Researcher: The target is an SCP2 domain-containing protein from Pseudonocardiaceae: MSAVEFMSPEHVTAMNALLRDDPTVRAACARVPGRRVLAYRLADGPGGRDVHWTVTVGGTGGTVRFGLDEVPDPDVLVVGEWPRMIRATRASRDGVEQDPGCTAEGDTAVLAEIGEALAVARAVATLPVEFPELPGERHEG

The starting minibinder is: MRRLIEYFRENGFTPFEAAVYFSRYLAEASPEEAREFFEELAEALKTDDEDLREYLKKFLVLLLIRLFLNFPRRQ

Computed backbone of the complex, before any changes:
């Protein structure tokens, strides 16, 4: 399978499979105090709906796990706009830095607690992806 | 690391610009280097300097967005 859509169910499943048994990720997660949840709520997604991304670090299973369902009471909630987030992420892959324009609610000290685990997970779960087409963008063909 | 982030703030670098710089550092960092980096940031967040604390919070949000959303890499 060549490329999957960024943060599709297929992408999330593939990342989670790579992360499940990785010993370096487990070691990083062992340094996290308990279970931590970072959630994203991104407005104006496909169909005008909110898009939810989650990452759970530590706790049961002791790893990094991504999800696409809204979770109650995350430790940190990042609020933003889905098209702007996708555009910024896509541009960054191409070497063009754009501010995603998001804000965070909750206990931001948690971000330092989970940062190592996320950095290590990035190295383990890097996959080829394609980005969804954004509303209002013109694409030839 | 704390002192380098303070230097960035004092010289007018935004939290976003700092997050770009350190995300590049972390992309090449060993697991040990990543651990040390975030341990130093966790300690730095205990500062009683309110302006520095707010800068660090914004920096961390943007840094982790870059780590999370930049998982895909062209090879």
């Amino acid at each position: 399978m060549s490329a999957v859509e960024f943060m599709s169910p297929e992408h999330v499943t593939a990342m989670n499979a790579l992360l499940r048994d990785d010993p370096t990720v487990r070691a990083a997660c062992a340094r996290v105090p308990g279970r931590r949840v970072l959630a994203y709520r991104l407005a104006d997604g496909p169909g005008g709906r909110d898009v939810h991304w989650t990452v759970t670090v530590g706790g049961t299973g002791g790893t990094v796990r991504f999800g696409l369902d809204e979770v109650p009471d995350p430790d940190v909630l990042v609020v933003g706009e889905w098209p702007r987030m996708i555009r910024a992420t896509r541009a960054s892959r191409d070497g063009v830095e754009q501010d995603p324009g998001c804000t965070a609610e909750g206990d931001t000290a948690v971000l330092a607690e989970i940062g190592e685990a996320l950095a290590v997970a990035r190295a383990v779960a890097t996959l080829p992806v394609e980005f969804p087409e954004l509303p209002g963008e013109r694409h030839e063909g | 690391m704390r002192r380098l982030i303070e230097y960035f703030r004092e010289n007018g670098f935004t939290p976003f610009e700092a997050a770009v710089y350190f995300s590049r550092y972390l992309a090449e960092a060993s697991p040990e280097e990543a651990r040390e980096f975030f341990e130093e940031l966790a300690e730095a967040l205990k500062t009683d300097d309110e302006d520095l604390r707010e800068y660090l919070k914004k920096f961390l949000v943007l840094l982790l967005i870059r780590l999370f959303l930049n998982f895909p890499r062209r090879q």

Modeller: All structures and effects on binding here are computed, with nothing measured in an assay.

Researcher: Taking the starting design as the reference, what about changing leucine 60 to tryptophan and leucine 69 to tyrosine? These helix 4 residues touch the target's Leu111 and Ala112, and its Phe6, Trp53, Met85 and Thr89, respectively.

Modeller: The mutant is predicted to destabilize the complex. Trp60 reaches the target's Val76 and Thr108 but leaves Ala112, while Tyr69 loses Phe6 and Trp53. The rings may be too bulky here.

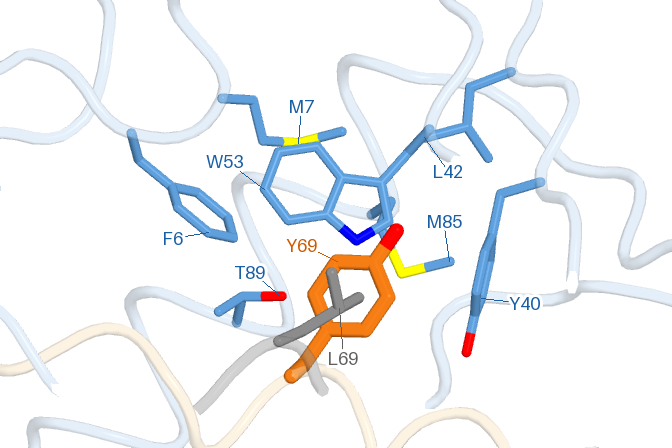
Leucine 69 to tyrosine near the target's Phe6, Trp53 and Met85, with the old side chain gray, the new one orange and target residues blue. The close-ups each come from a single predicted structure, whose polar contacts are dashed; the text goes by what most predictions agree on, which may be fewer bonds.

Researcher: And leucine 45 to isoleucine with arginine 74 to glutamine? Leu45 grazes the target's Ala109 and Ala112; Arg74 lies against its similarly charged Arg93.

Modeller: Predicted stability is about the same. Ile45 has no lasting contact, and Gln74 only brushes Arg93. Any relief from repulsion may be offset by lost packing.

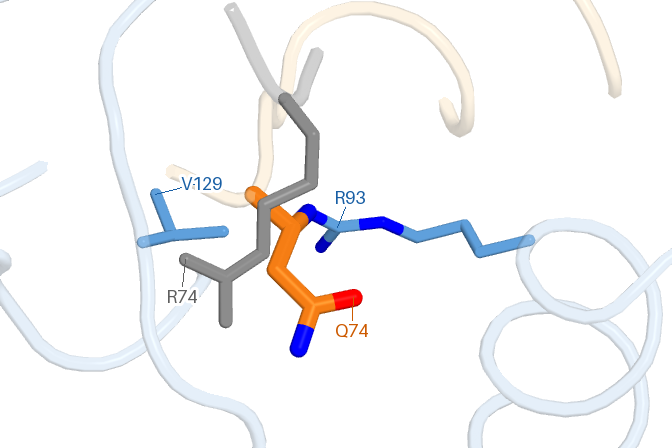
Arginine 74 to glutamine, with the target's Arg93 and Val129.

Researcher: Arg66 forms a salt bridge with the target's Glu97, and Leu67 meets its Ala119 and Arg122. Suppose we change arginine 66 to leucine and leucine 67 to isoleucine?

Modeller: Together they are predicted to leave stability much as it is. The bridge disappears, while Ile67 keeps both partners and adds Leu118. Either the bridge matters little or the extra packing compensates.

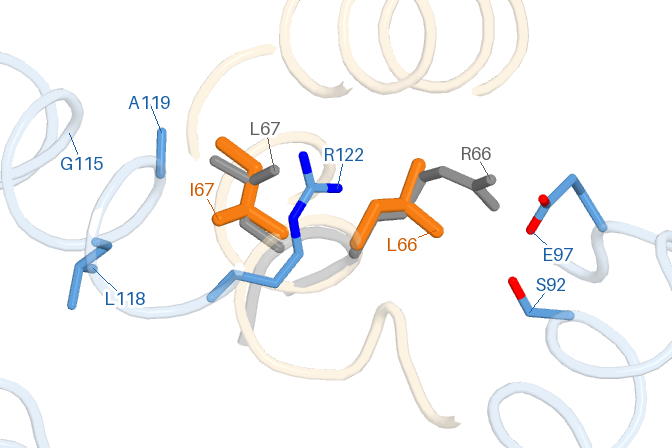
Arginine 66 to leucine and leucine 67 to isoleucine, with the target's Glu97, Leu118, Ala119 and Arg122.

Researcher: What about leucine 41 to proline with isoleucine 65 to valine? Leu41 skims the target's Ala112, and Ile65 nestles among its Tyr40, Met85, Pro100 and Cys102.

Modeller: No real difference is predicted. Pro41 still skims Ala112, though proline usually strains a helix. Val65 retains only Met85, suggesting that this pocket needn't be full.

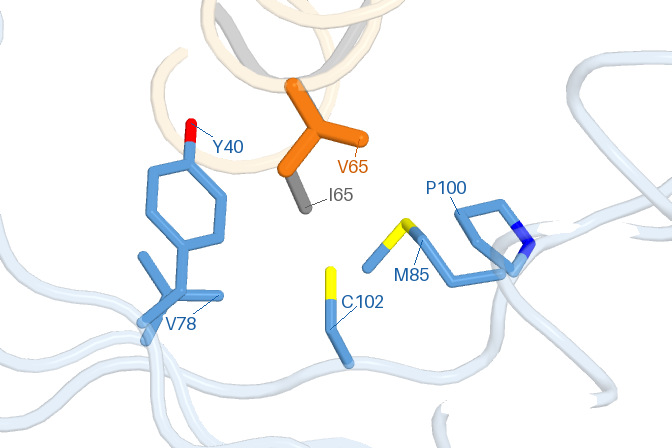
Isoleucine 65 to valine among the target's Tyr40, Met85, Pro100 and Cys102.

Researcher: Take leucine 60 to methionine and leucine 67 to tryptophan. Both leucines rest on one target helix, at Leu111 and Ala112, and at Ala119 and Arg122.

Modeller: This pair is predicted to destabilize the complex. Met60 trades Ala112 for Thr108. Trp67 keeps its partners and adds a backbone hydrogen bond with Arg122, but the binder's Val61, Phe68 and Leu69 each lose a contact, perhaps because the helix sits less snugly.

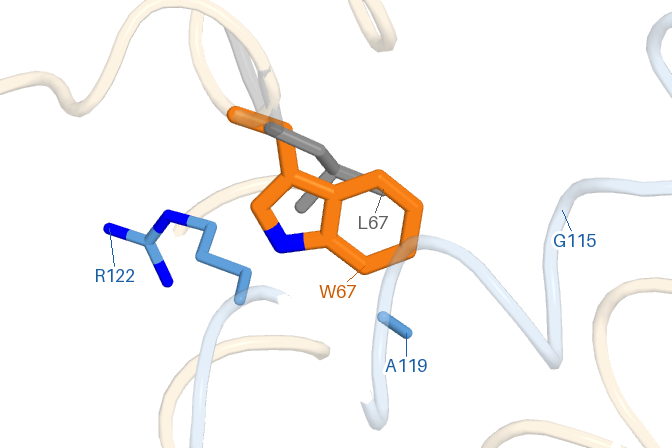
Leucine 67 to tryptophan beside the target's Ala119 and Arg122.

Researcher: How about phenylalanine 38 to asparagine with leucine 67 to tyrosine? Phe38, in helix 3, covers the target's Gly115 and Glu116, near Leu67's partners Ala119 and Arg122.

Modeller: They are predicted to destabilize the complex severely. Asn38 keeps only Gly115, Tyr67 only Ala119, and the binder's Pro31 and Arg35 lose contacts too. A small polar group probably cannot replace a ring covering the exposed backbone at glycine.

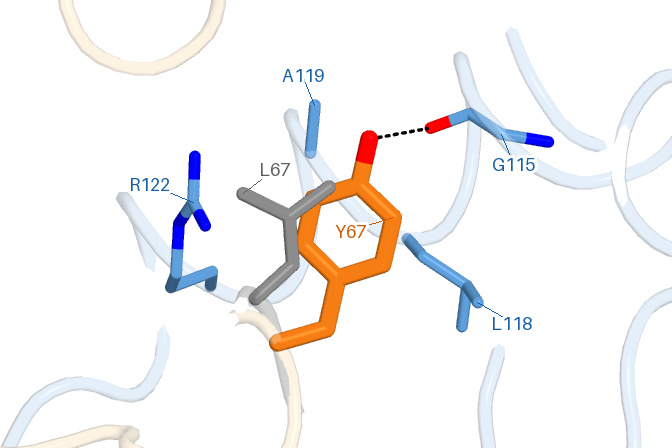
Leucine 67 to tyrosine, with the target's Gly115, Ala119 and Arg122.

Researcher: What if isoleucine 65 to valine, in the pocket by the target's Tyr40, comes with asparagine 70 to serine? Asn70 lightly touches the target's Ser92 and Arg122.

Modeller: The complex is predicted to be about as stable as before. Val65 contacts Met85 and Cys102, and Ser70 nothing consistently. Asn70 apparently contributes little here.

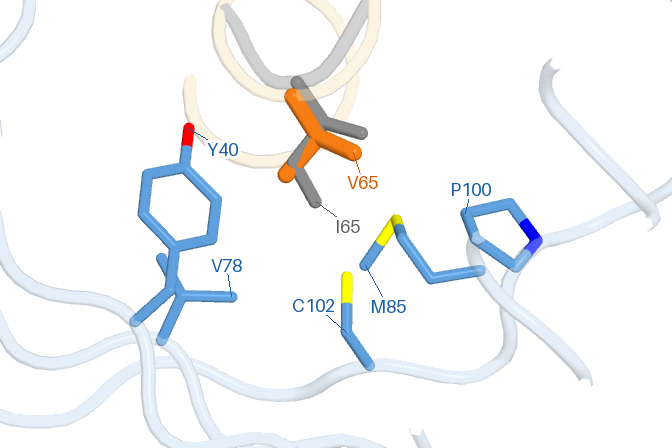
Isoleucine 65 to valine, with the target's Met85 and Cys102.

Researcher: And asparagine 70 to histidine with arginine 74 to tyrosine? The old residues sit by the target's Ser92 and Arg122, and its Arg93, respectively.

Modeller: Again, predicted stability hardly moves. His70 hydrogen-bonds to Ser92 and leans on Arg122, and Tyr74 meets Arg93 without repulsion. The binder's Leu69 loses the target's Phe6, which might cancel those gains.

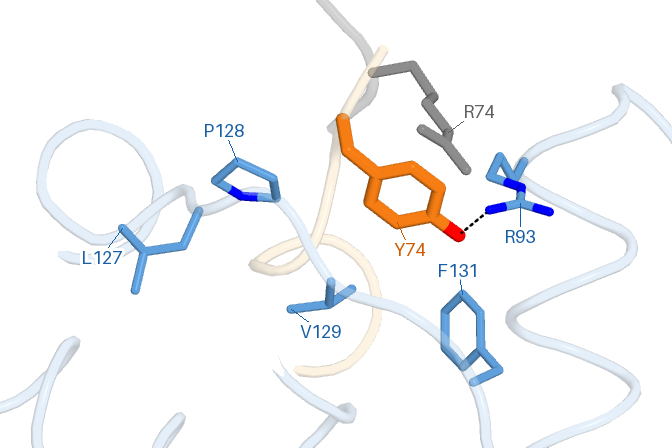
Arginine 74 to tyrosine near the target's Arg93 and Pro128.

Researcher: Consider leucine 60 to alanine with leucine 67 to tyrosine, replacing the side chains on the target's Leu111 and Ala112, and its Ala119 and Arg122.

Modeller: That is predicted to destabilize the complex. Ala60 scarcely reaches Leu111, and the binder shifts position, although Tyr67 keeps both partners and gains a backbone hydrogen bond with Arg122. Leu60 may help seat the helix.

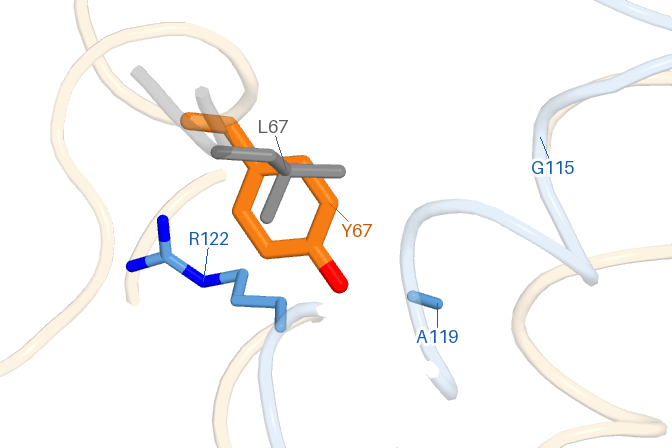
Leucine 67 to tyrosine beside the target's Ala119 and Arg122.

Researcher: What about leucine 60 to glycine, opposite the target's Leu111 and Ala112, plus isoleucine 65 to methionine, in its Tyr40 and Met85 pocket?

Modeller: The combination is predicted to destabilize the complex. Met65 keeps all of isoleucine's partners and adds Val78, but Gly60 almost loses touch with the target. Glycine is the likelier cause, since it removes packing and loosens helices.

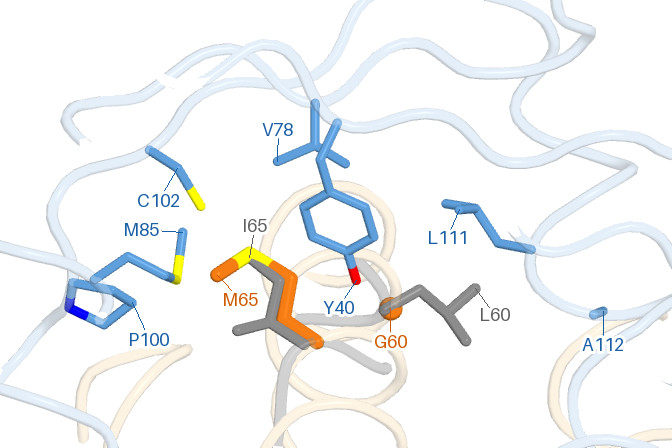
Leucine 60 to glycine and isoleucine 65 to methionine, with the target's Tyr40, Val78, Met85, Leu111 and Ala112.

Researcher: Phe68 sits among the target's Met7, Tyr40, Trp53, Val55 and Phe66, while Asn70 grazes its Ser92 and Arg122. What happens with phenylalanine 68 to alanine and asparagine 70 to lysine?

Modeller: Stability is predicted to stay roughly level. Ala68 keeps Tyr40 and makes a backbone hydrogen bond with Trp53. Lys70 lies along the target's Met15, Phe66, Arg122 and Ala125, and the binder's Ser23 hydrogen-bonds to Arg122. These gains may mask the ring's loss.

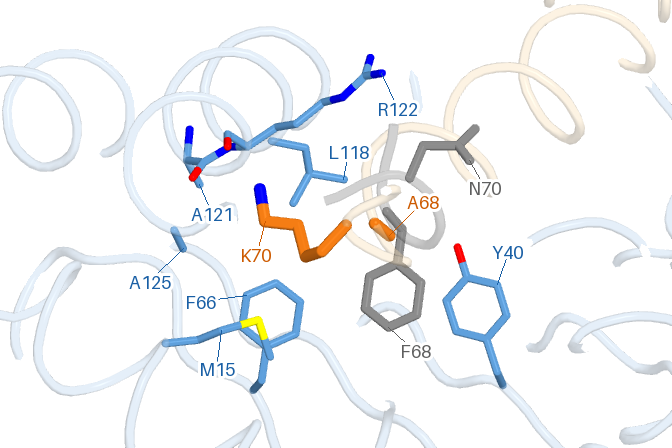
Phenylalanine 68 to alanine and asparagine 70 to lysine, with the target's Met15, Tyr40, Phe66 and Arg122.

Researcher: And arginine 35 to tyrosine with leucine 60 to arginine? Arg35 touches the target's Glu116 and positively charged Arg31; Leu60 touches its Leu111 and Ala112.

Modeller: This mutant is predicted to destabilize the complex greatly. Tyr35 keeps only Glu116. Arg60 reaches Thr108, Ala109 and Leu111 but, like every replacement there so far, gives up Ala112. Charge probably suits this largely nonpolar patch poorly.

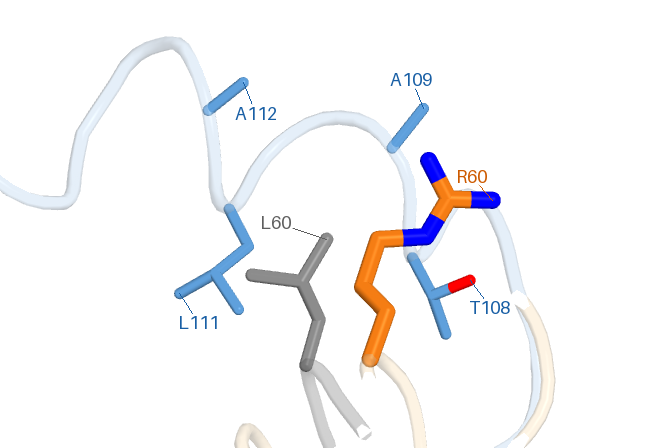
Leucine 60 to arginine among the target's Thr108, Ala109, Leu111 and Ala112.

Researcher: What of isoleucine 65 to threonine with arginine 73 to glutamine? Ile65 meets the target's Tyr40, Met85, Pro100 and Cys102; Arg73, in the binder's tail, touches its Thr126.

Modeller: The pair is predicted to stabilize the complex and becomes the reference. Thr65 hydrogen-bonds to Tyr40 while touching Met85, and Gln73 moves against Arg93. Similarly sized valine brought no gain in its pairings, so the hydroxyl may matter, as may removing a positive charge near Arg93.

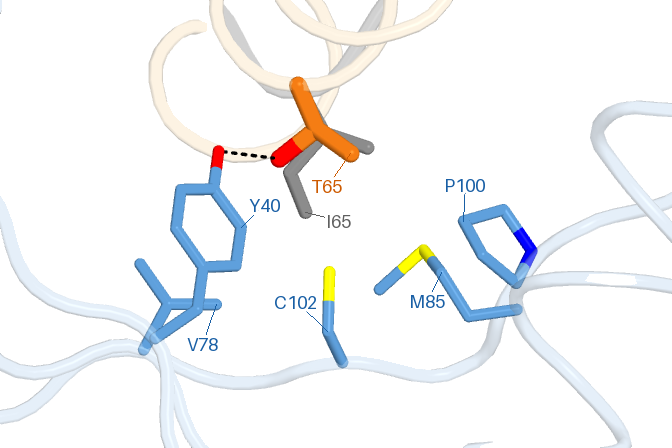
Isoleucine 65 to threonine, with the target's Tyr40 and Met85.

Researcher: In that reference, Leu64 contacts the target's Leu111, Ile114 and Leu118, and Pro72 just brushes its Arg93, Thr126 and Leu127. What about leucine 64 to isoleucine and proline 72 to glycine?

Modeller: These changes are predicted to stabilize the complex further, so both carry forward. Ile64 keeps Leu111 and Leu118. Gly72 makes a backbone hydrogen bond with Arg93, and the binder's Phe71 and Gln73 pair backbone to backbone with Leu127. Glycine's flexibility plausibly lets the tail settle there, though neither change appears alone.

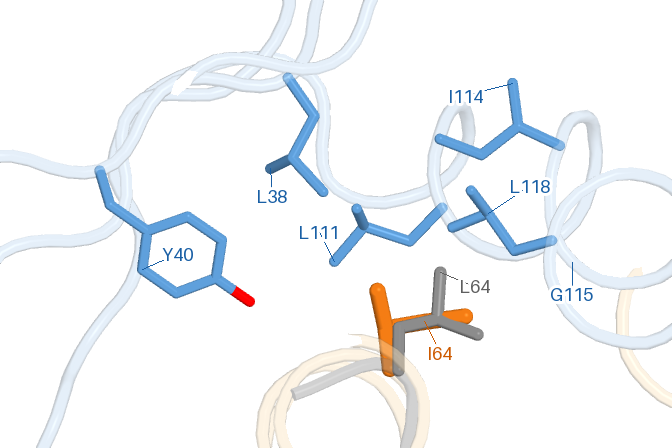
Leucine 64 to isoleucine near the target's Leu111, Ile114 and Leu118.

Researcher: From there, isoleucine 64 to tyrosine and asparagine 70 to glutamine? Ile64 touches the target's Leu111 and Leu118; Asn70 now meets its Arg122 and makes a backbone hydrogen bond with Thr126.

Modeller: They are predicted to destabilize the complex sharply. Tyr64 hydrogen-bonds to the backbone of Leu111 and Gly115, but Gln70 only grazes Thr89, and the binder's Gln73 unpairs from Leu127. The ring may crowd the interface, or the tail may now depend on Asn70.

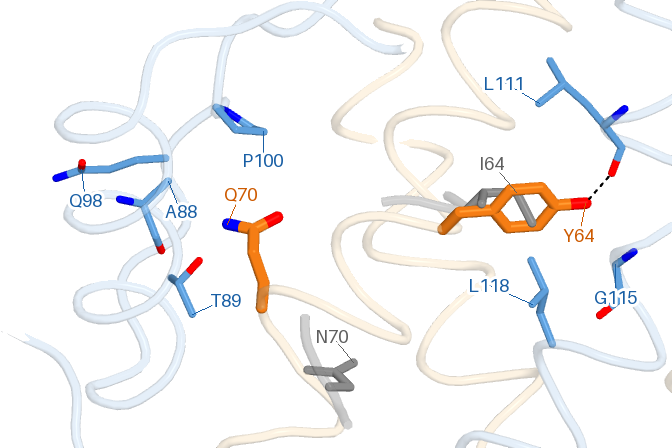
Isoleucine 64 to tyrosine and asparagine 70 to glutamine, with the target's Thr89, Leu111, Gly115 and Leu118.

Researcher: And glutamate 50 to proline with phenylalanine 71 to isoleucine? Glu50 has no regular target contact. Phe71 touches the target's Met15, Phe66, Ala121, Arg122 and Ala125 and pairs with Leu127's backbone.

Modeller: The mutant is predicted to destabilize the complex. Ile71 gains Leu118 but loses Met15 and Ala125, and the tail's backbone pairing rearranges. The pocket may prefer a ring, though Pro50, still away from the target, could disturb helix 4.

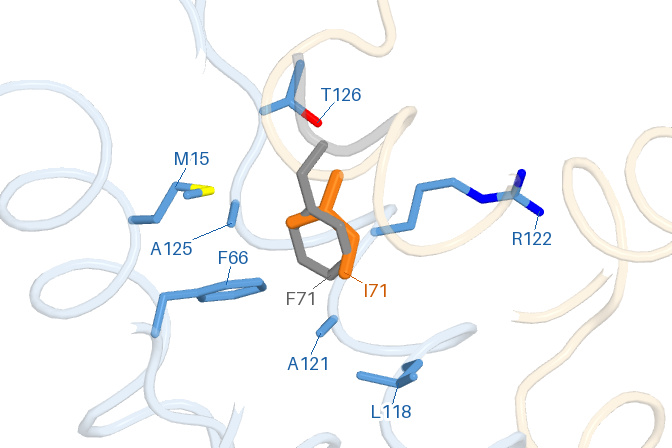
Phenylalanine 71 to isoleucine among the target's Met15, Phe66, Leu118 and Ala125.

Researcher: Which design comes out best overall?

Modeller: The one combining leucine 64 to isoleucine, isoleucine 65 to threonine, proline 72 to glycine and arginine 73 to glutamine. Together they are predicted to stabilize the complex greatly relative to the start: MRRLIEYFRENGFTPFEAAVYFSRYLAEASPEEAREFFEELAEALKTDDEDLREYLKKFLVLLITRLFLNFGQRQ

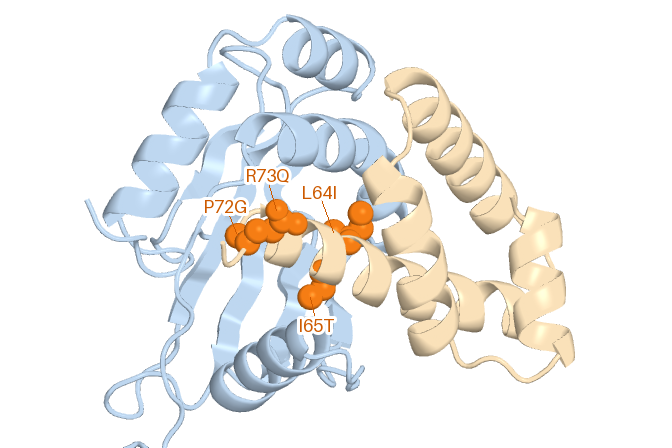
The whole final complex, with the target pale blue, the binder pale orange and changed side chains as orange spheres.

Researcher: What does this target want from a binder?

Modeller: All changes came in pairs, so individual preferences are inferences. The predictions favor medium aliphatic side chains at binder positions 60, 64 and 67, along the target helix from Leu111 to Arg122, with leucine at 60. They favor phenylalanine at 38 over the target's Gly115 and at 71 by its Met15, and leucine at 69 by its Trp53. Phe68 fills an aromatic pocket, though its loss is tolerated alongside Lys70. Position 65 appears to suit a small hydrogen-bonding partner for the target's Tyr40, and Gly72 and Gln73 a flexible tail pairing with its Leu127. They argue against rings at 60, 64, 67 or 69, a tiny or charged residue at 60, and a small polar one at 38.